# Nanobody designs against a tRNA-specific adenosine deaminase

The target is tRNA-specific adenosine deaminase from Eubacteriales.

Target sequence: MMNKEFFMREALKEALKSYSINEVPIGCVIVKDGEIIARAHNNREQNKDPLGHAELIAIKNAAKHLGGWRLVGCDMYVTLEPCIMCSGAIMDSRIENLYIGAIDDKRGCVASYLPILKDRMIPHNVNYEYIQTISPYIIKRFFRHLRRLKKESKNKI

Starting nanobody (both chains are numbered sequentially, with no antibody scheme): QVQLQESGGGLVQAGGSLRLSCAASGSIDMIVRMGWYRQAPGKLRELVAAITRGGYTNYADSVKGRFTISRDNAKNTVYLQMNSLKAEDTAVYYCNAYILQGTKVNEYWGQGTQVTVSS

Predicted complex (target, then binder):
Amino acid sequence: MMNKEFFMREALKEALKSYSINEVPIGCVIVKDGEIIARAHNNREQNKDPLGHAELIAIKNAAKHLGGWRLVGCDMYVTLEPCIMCSGAIMDSRIENLYIGAIDDKRGCVASYLPILKDRMIPHNVNYEYIQTISPYIIKRFFRHLRRLKKESKNKI
Amino acid sequence: QVQLQESGGGLVQAGGSLRLSCAASGSIDMIVRMGWYRQAPGKLRELVAAITRGGYTNYADSVKGRFTISRDNAKNTVYLQMNSLKAEDTAVYYCNAYILQGTKVNEYWGQGTQVTVSS
């Protein structure tokens, strides 16, 4: 039977797709009744789309799959803590449980930089948990890779 | 079970400086965010400054340029350097931390330390 670890691994597979297209490696799956009903990965640079976040793409795909905007009974697995935009979308979509593979010190809005899901003045019913994963290492490797590419282009003959 | 131990409060003349410290101890996988709030009598508790594990900071407008928050990750300690203190800074200062324990991020508060700025 599939468990939280399995679904987070599926989100990590989506993150690696972003890595392969030189996007920040963030992946997301949405699960209902033990089945993955949507998957997505970051494609903001490729699509020149500021809304090209894995979470938003996955929410839209899950809504299309269900034939409605309310993602009741759905769980989201995402490899990096959602930003302010995606945290808002998660709250509005009626997602039941949010599972997060890594903390985002800079832009995380669940419990980190602007902890809006911890703020009692903002009503929502989203439960969230952190699942320790290799996502921080994948992200660190990605930025090291980008620095290397930038250095190589600067050192042209 | 996490304890936040504050120190460094006290009485100081206007224009003076104080340095607050807050050390976290107990069952800690990761300190996600630490910060300082303050509450003057009859007023709501307000954020003064916060810092994430990676060093990203937030400051209340009323303290920008005068207060500096920093942390020592090896000691699980946050510091608030308060310079150019004003009478309006008089309050109880509370340490706050968001701490990962297992799969949950839990919020903790210190007991508070009094800062009094005399004119």

All structures and binding outcomes here are computational predictions, and none comes from an assay.

## Threonine 52 to tyrosine

Within the binder, changing threonine 52 to tyrosine sharply decreases predicted affinity. In the starting design, this CDR2 threonine hydrogen-bonds to the backbone of target Asp105 and packs against Asp105 and Tyr113. With tyrosine, no reliable complex emerges. The ring probably needs more room than this spot offers, so the starting design remains the current lead.

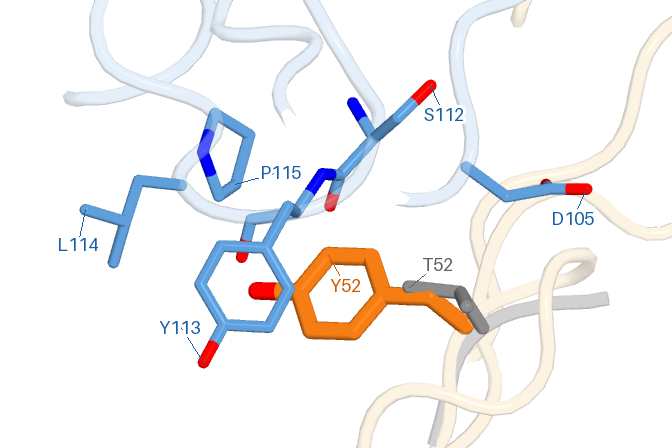
Threonine 52 to tyrosine, laid onto the earlier pose near target Asp105, Ser112 and Tyr113, with the old side chain gray, the new one orange and target residues blue. Each close-up shows one of several predicted models, with close polar atoms joined by dashes; the discussion ignores those that don't recur across predictions.

## Asparagine 58 to lysine

Swap in lysine for asparagine 58 and the binder ends up much weaker in the prediction. This CDR2 asparagine lies against target Tyr113 and hydrogen-bonds to it, while the lysine design has no convincing placement. A long, charged side chain may be unable to reproduce the close fit of a short, neutral amide.

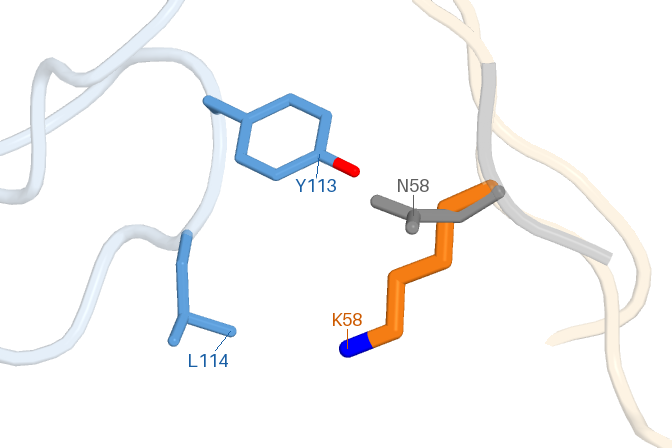
Asparagine 58 to lysine, with target Tyr113 and Leu114.

## Methionine 30 to leucine

This design tests methionine 30 to leucine, and it is predicted to bind about as tightly as the current lead. Both side chains only graze target Ile103 from CDR1. They are similarly sized hydrophobes making a marginal contact, which likely explains the indifference. Methionine stays.

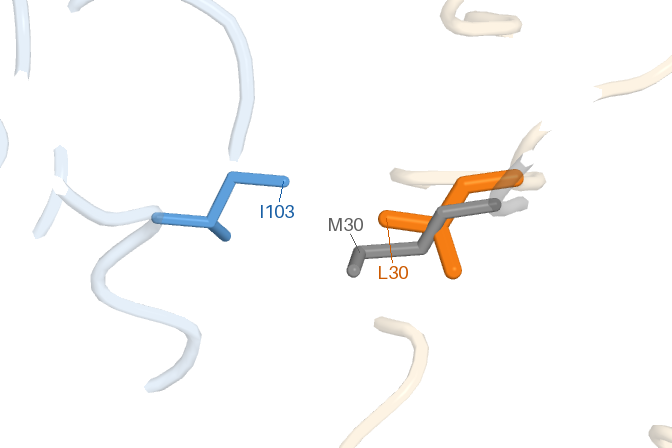
Methionine 30 to leucine, beside target Ile103.

## Threonine 52 to leucine

For threonine 52 to leucine, the computed effect on binding is strongly unfavorable. Threonine's contacts with target Asp105 and Tyr113 give way to a complex too uncertain to interpret. Leucine is smaller than tyrosine, but both outgrow threonine and neither has a hydroxyl close to the backbone. Size, polarity or both could be responsible.

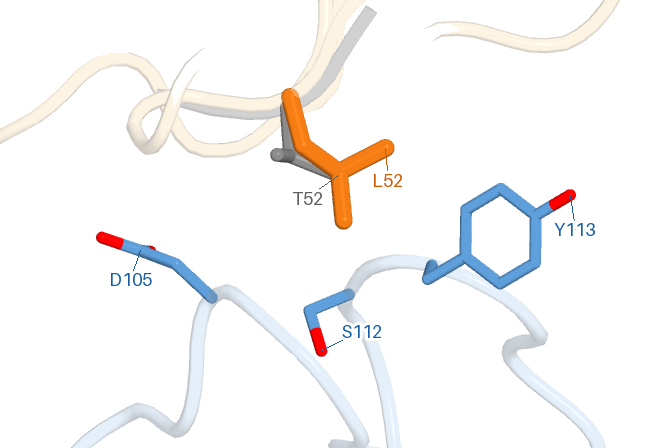
Threonine 52 to leucine, with target Asp105, Ser112 and Tyr113.

## Asparagine 58 to phenylalanine

Here asparagine 58 becomes phenylalanine, and the outcome is a steep decline in predicted binding. A ring could in principle stack on target Tyr113, but no dependable binding mode appears. Phenylalanine cannot make asparagine's hydrogen bond and, like lysine, takes up more space. Together the two swaps suggest that a compact polar residue suits this position.

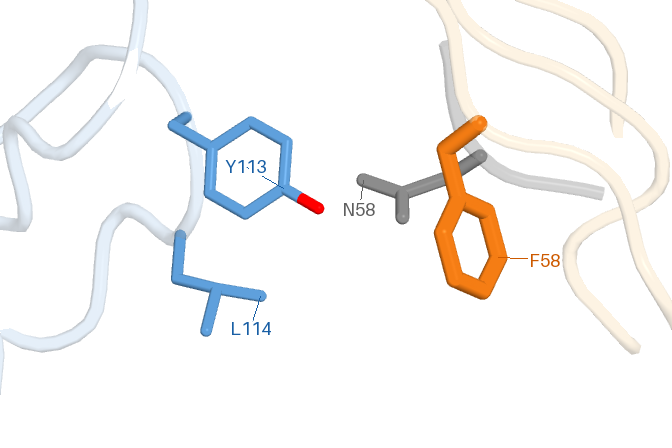
Asparagine 58 to phenylalanine, with target Tyr113 and Leu114.

## Glycine 54 to asparagine

Changing glycine 54 to asparagine greatly lowers the binder's modelled affinity. Glycine hydrogen-bonds to target Asp105 through its backbone, and the new design cannot be placed with confidence. Asparagine has the same backbone groups, so the likelier trouble is that a side chain crowds the approach or changes the shape of the CDR2 turn.

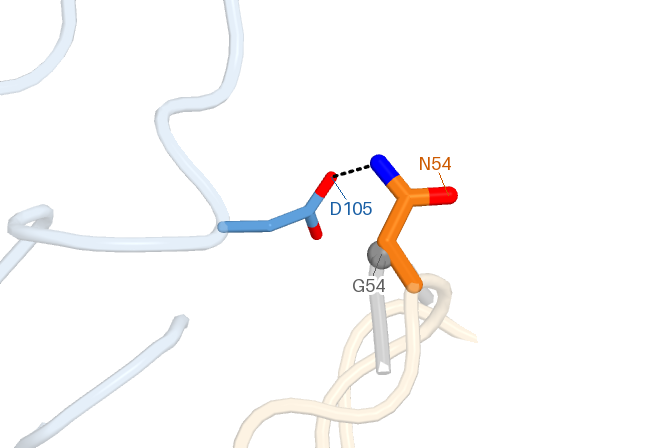
Glycine 54 to asparagine, beside target Asp105.

## Arginine 53 to leucine

Put leucine in place of arginine 53 and the binder is expected to be far weaker, with no credible docked structure. This CDR2 arginine only brushes target Asp105, so direct contacts do not explain a loss this large. Its positive charge may help near the aspartate, or it may support the loop's conformation.

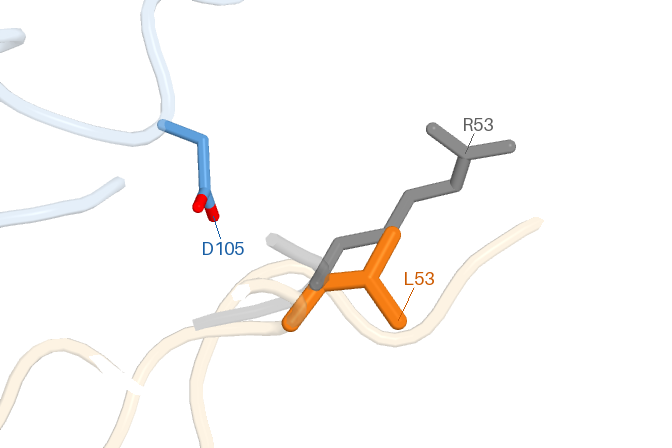
Arginine 53 to leucine, beside target Asp105.

## Arginine 33 to threonine

With arginine 33 to threonine under evaluation, the prediction is a much looser binder than the current lead. From CDR1, arginine hydrogen-bonds to the backbone of target Ser112 and rests against Pro115. The threonine design finds no trustworthy pose, plausibly because its short side chain cannot span the same distance.

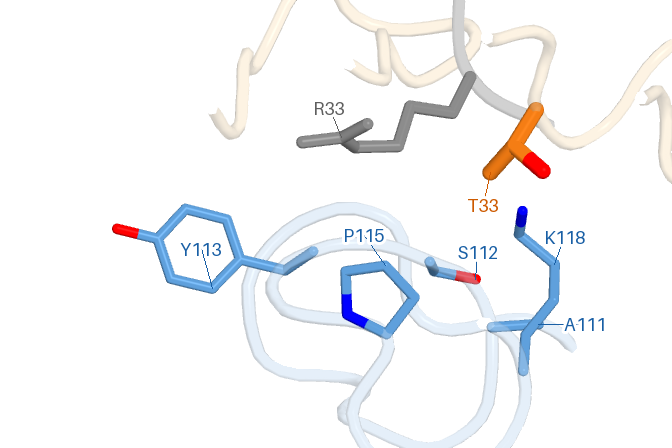
Arginine 33 to threonine, with target Ala111, Ser112, Tyr113 and Pro115.

## Leucine 100 to isoleucine

Leucine 100 to isoleucine is favorable for predicted binding. This CDR3 leucine packs against target Tyr130, and isoleucine keeps that contact while also reaching target Ile103. Moving the branch closer to the backbone seems to fit this hydrophobic patch better.

The surroundings shift too. Binder Val32 picks up target Ala111, and binder Arg33 now packs against Ala111 and Ser112. Meanwhile, binder Thr52 loses its hydrogen bond to target Asp105, and both Thr52 and Tyr56 lose their packing on target Tyr113. That particular hydrogen bond therefore looks dispensable. This design becomes the current lead.

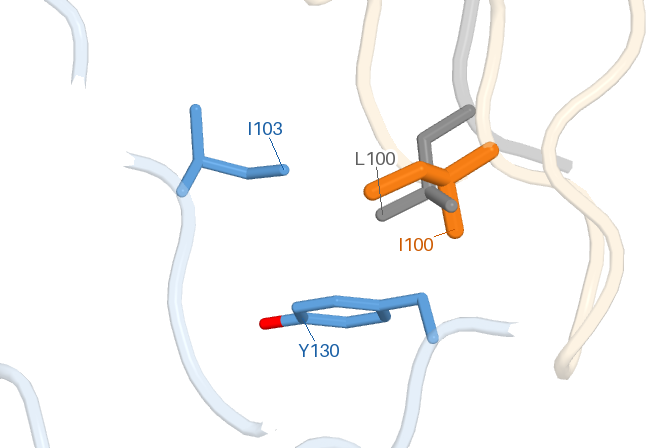
Leucine 100 to isoleucine, with target Ile103 and Tyr130.

## Arginine 33 to lysine

The binder's arginine 33 is changed to lysine, and computed binding falls a long way. In the current lead, arginine lies along target Ala111, Ser112 and Pro115 and hydrogen-bonds to the Ser112 backbone. Lysine keeps the charge but yields no reliable complex. That points to arginine's reach and its flat guanidinium group, with several hydrogen-bond donors, as the features that matter.

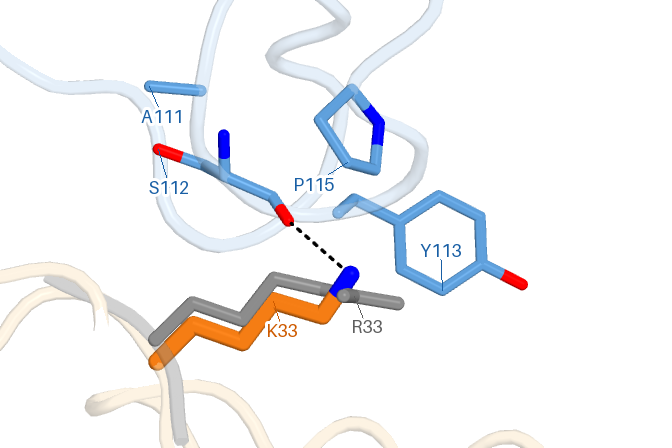
Arginine 33 to lysine, with target Ala111, Ser112, Tyr113 and Pro115.

## Valine 32 to asparagine

The valine 32 to asparagine swap cuts predicted affinity severely. This CDR1 valine sits against target Ile103, Ala111 and Ser112, and with asparagine the binding mode becomes uncertain. The surface here is largely nonpolar, so an amide would probably give up water without finding good hydrogen-bond partners.

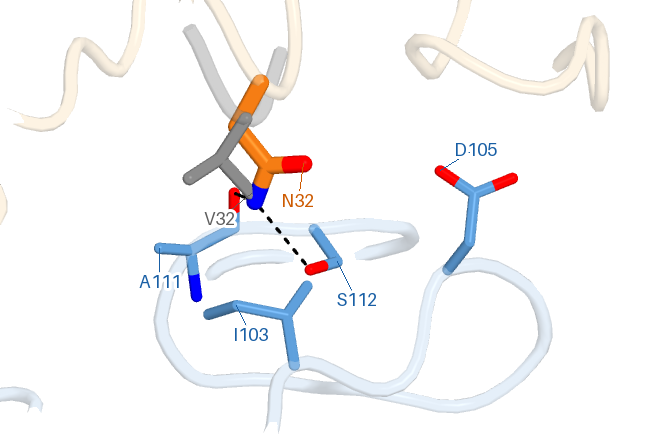
Valine 32 to asparagine, with target Ile103, Asp105, Ala111 and Ser112.

## Glycine 54 to phenylalanine

Swap glycine 54 for phenylalanine and the modelled binder ends up far weaker. Where glycine makes its backbone hydrogen bond to target Asp105, the new design offers no believable arrangement. A polar amide and a hydrophobic ring have now fared alike, which suggests that this turn needs glycine's small size or backbone freedom.

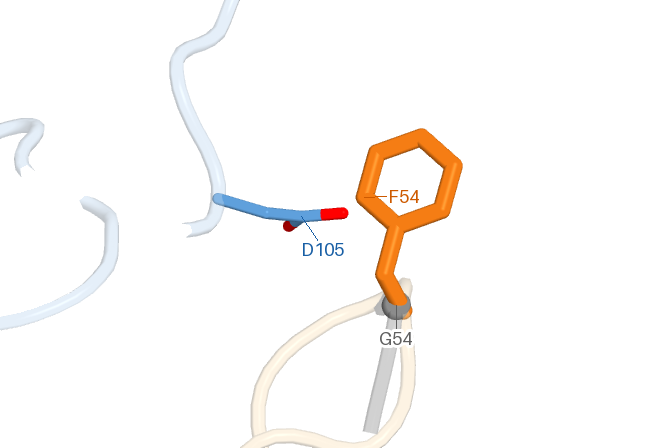
Glycine 54 to phenylalanine, laid onto the earlier pose beside target Asp105.

## Arginine 33 to glutamate

This design takes arginine 33 to glutamate and is predicted to bind much more loosely than the current lead. It has no well-defined pose to replace arginine's contacts with target Ala111, Ser112 and Pro115. Glutamate is shorter and, when charged, cannot donate a hydrogen bond to a backbone carbonyl. Since threonine and lysine also fare badly, charge reversal is unlikely to be the whole explanation.

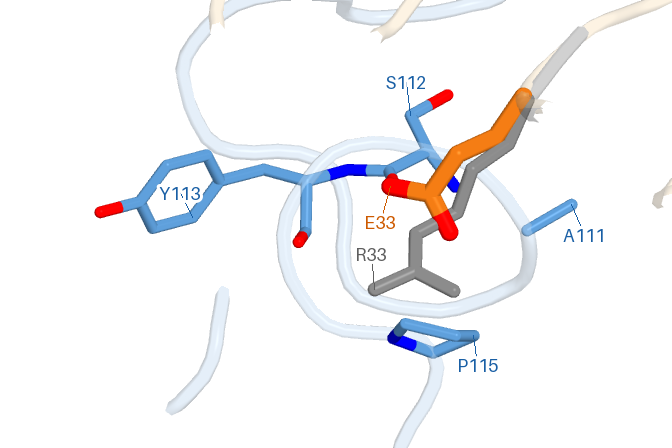
Arginine 33 to glutamate, laid onto the earlier pose with target Ala111, Ser112, Tyr113 and Pro115.

## Valine 105 to proline

For valine 105 to proline, the predicted effect on binding is heavily unfavorable. In the current lead, this CDR3 valine packs against Tyr128 and Tyr130 on a target strand. The proline design does not dock convincingly. Proline removes a backbone NH and restricts the chain, which may disturb the extended stretch of CDR3 that runs alongside the strand.

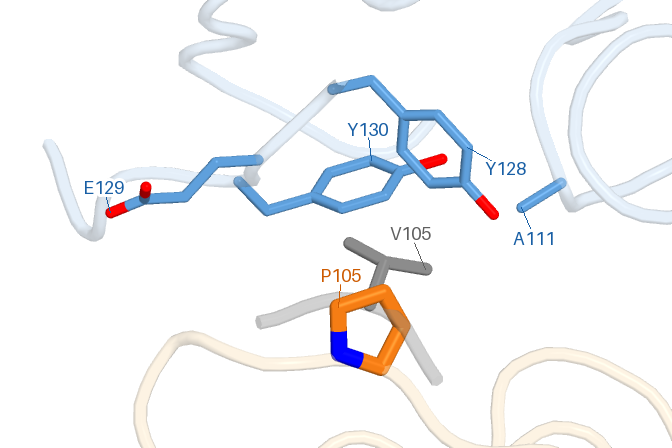
Valine 105 to proline, with target Ala111, Tyr128, Glu129 and Tyr130.

## Tyrosine 98 to glutamine

Tyrosine 98 is replaced with glutamine, and the result is a large drop in expected binding. This CDR3 tyrosine covers target Ala111 and Pro115, whereas the glutamine design gives no dependable structure for the complex. Both target side chains are nonpolar, so a polar amide is probably a poor substitute for the ring's hydrophobic face.

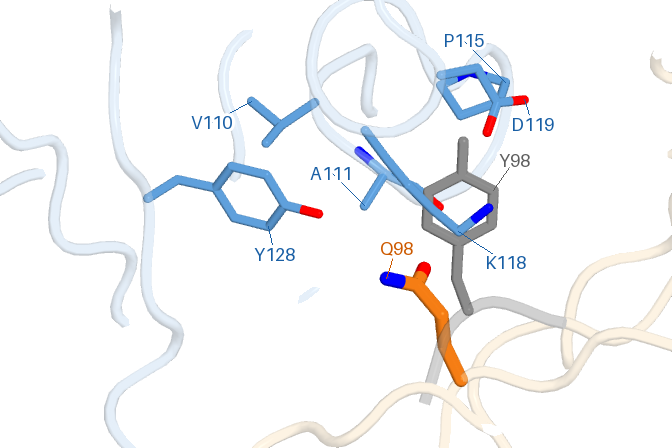
Tyrosine 98 to glutamine, with target Val110, Ala111, Pro115 and Lys118.

## Valine 105 to isoleucine

Changing valine 105 to isoleucine increases the binder's predicted affinity. Its partners are target Tyr128 and Tyr130 both before and after, so no new contact accounts for the gain. Isoleucine keeps the strand-friendly branching and backbone NH that proline lacks, and its extra carbon may fill the space by the rings more snugly. It joins binder Ile100 in the current lead.

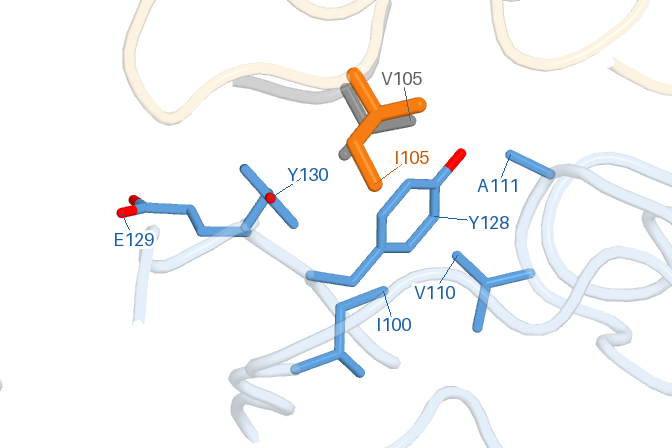
Valine 105 to isoleucine, with target Ile100, Tyr128, Glu129 and Tyr130.

## Valine 32 to proline

Swap in proline for valine 32 and the prediction is a stronger binder. Proline keeps the packing on target Ile103 and Ala111 but lets go of Ser112. Next door, binder Arg33 gains a hydrogen bond to the backbone of target Tyr113.

Unlike asparagine, proline preserves a compact nonpolar contact, and its rigidity may help position the arginine. The contrast with binder position 105 suggests that proline's value depends on the local backbone shape. The swap is carried into the current lead.

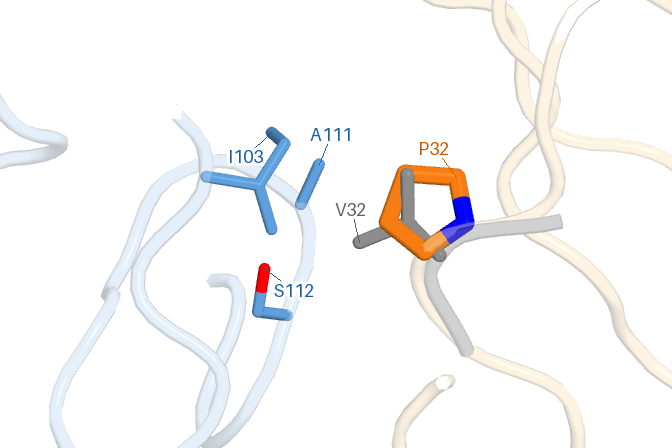
Valine 32 to proline, with target Ile103, Ala111 and Ser112.

## Tyrosine 98 to methionine

The swap being evaluated is tyrosine 98 to methionine, and the resulting binder is predicted to be tighter than the current lead. Tyrosine at this stage packs against target Ala111, Pro115 and Lys118, and methionine retains all three. Elsewhere, binder Ile105 gains packing on target Glu129, and binder Glu107 on target Lys118.

Methionine and glutamine are similar in length, so their opposite outcomes suggest that hydrophobicity matters here and a ring is optional. The flexible side chain may also let CDR3 settle closer. This swap is kept.

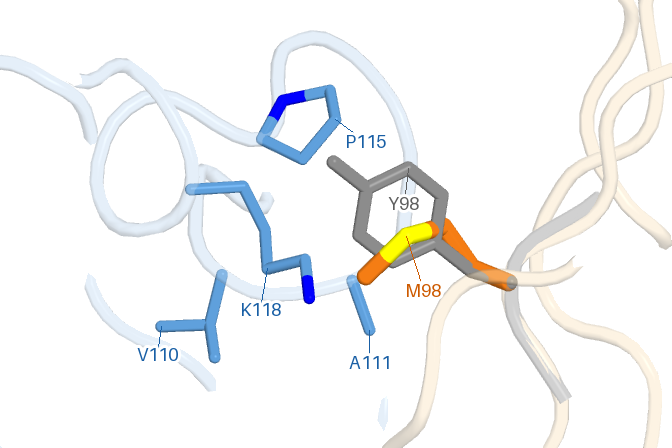
Tyrosine 98 to methionine, with target Val110, Ala111, Pro115 and Lys118.

## The resulting design

The best design overall combines valine 32 to proline, tyrosine 98 to methionine, leucine 100 to isoleucine and valine 105 to isoleucine. It is predicted to bind far better than the starting nanobody, with a confidently modelled interface.

Final sequence: QVQLQESGGGLVQAGGSLRLSCAASGSIDMIPRMGWYRQAPGKLRELVAAITRGGYTNYADSVKGRFTISRDNAKNTVYLQMNSLKAEDTAVYYCNAMIIQGTKINEYWGQGTQVTVSS

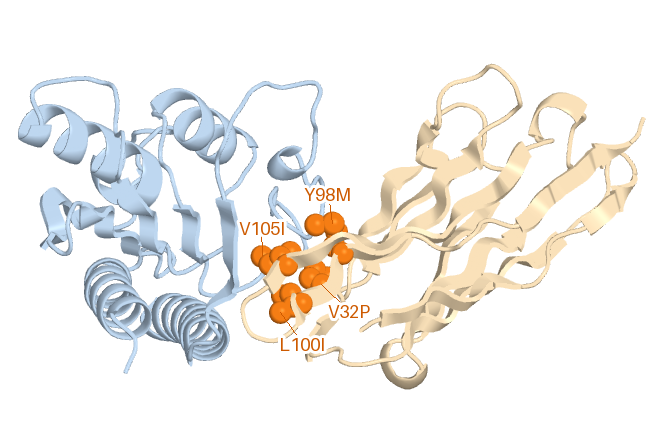
The whole final complex, with the target pale blue, the binder pale orange and side chains that differ from the start as orange spheres.

## What this target wants from a binder

The predictions favor well-fitted hydrophobic side chains in CDR1 and CDR3. Binder Pro32 covers target Ile103 and Ala111, and binder Met98 covers target Ala111, Pro115 and Lys118. Binder Ile100 bridges target Ile103 and Tyr130, while binder Ile105 meets target Ile100 and the strand from Tyr128 to Tyr130.

They also favor keeping arginine at binder position 33, where it hydrogen-bonds to the target Ser112 backbone. In CDR2, the preferred residues are a small Thr52 against target Asp105 and Tyr113, plus Arg53 and Gly54, whose backbones both hydrogen-bond to Asp105 in the final model. Binder Asn58 beats both replacements tried, although its contact with target Tyr113 is absent by the end.

Several other contacts go untested. Binder Thr103 pairs backbones with target Tyr130 and hydrogen-bonds to Glu129, which also forms a salt bridge with binder Lys104. Binder Tyr56 packs on target Asp105, Lys106 and Tyr113.

On the binder, the predictions argue against extra bulk at 52, 54 and 58, loss of arginine at 33 or 53, polar amides at 32 and 98, and proline at 105. Position 30 accepts methionine or leucine about equally.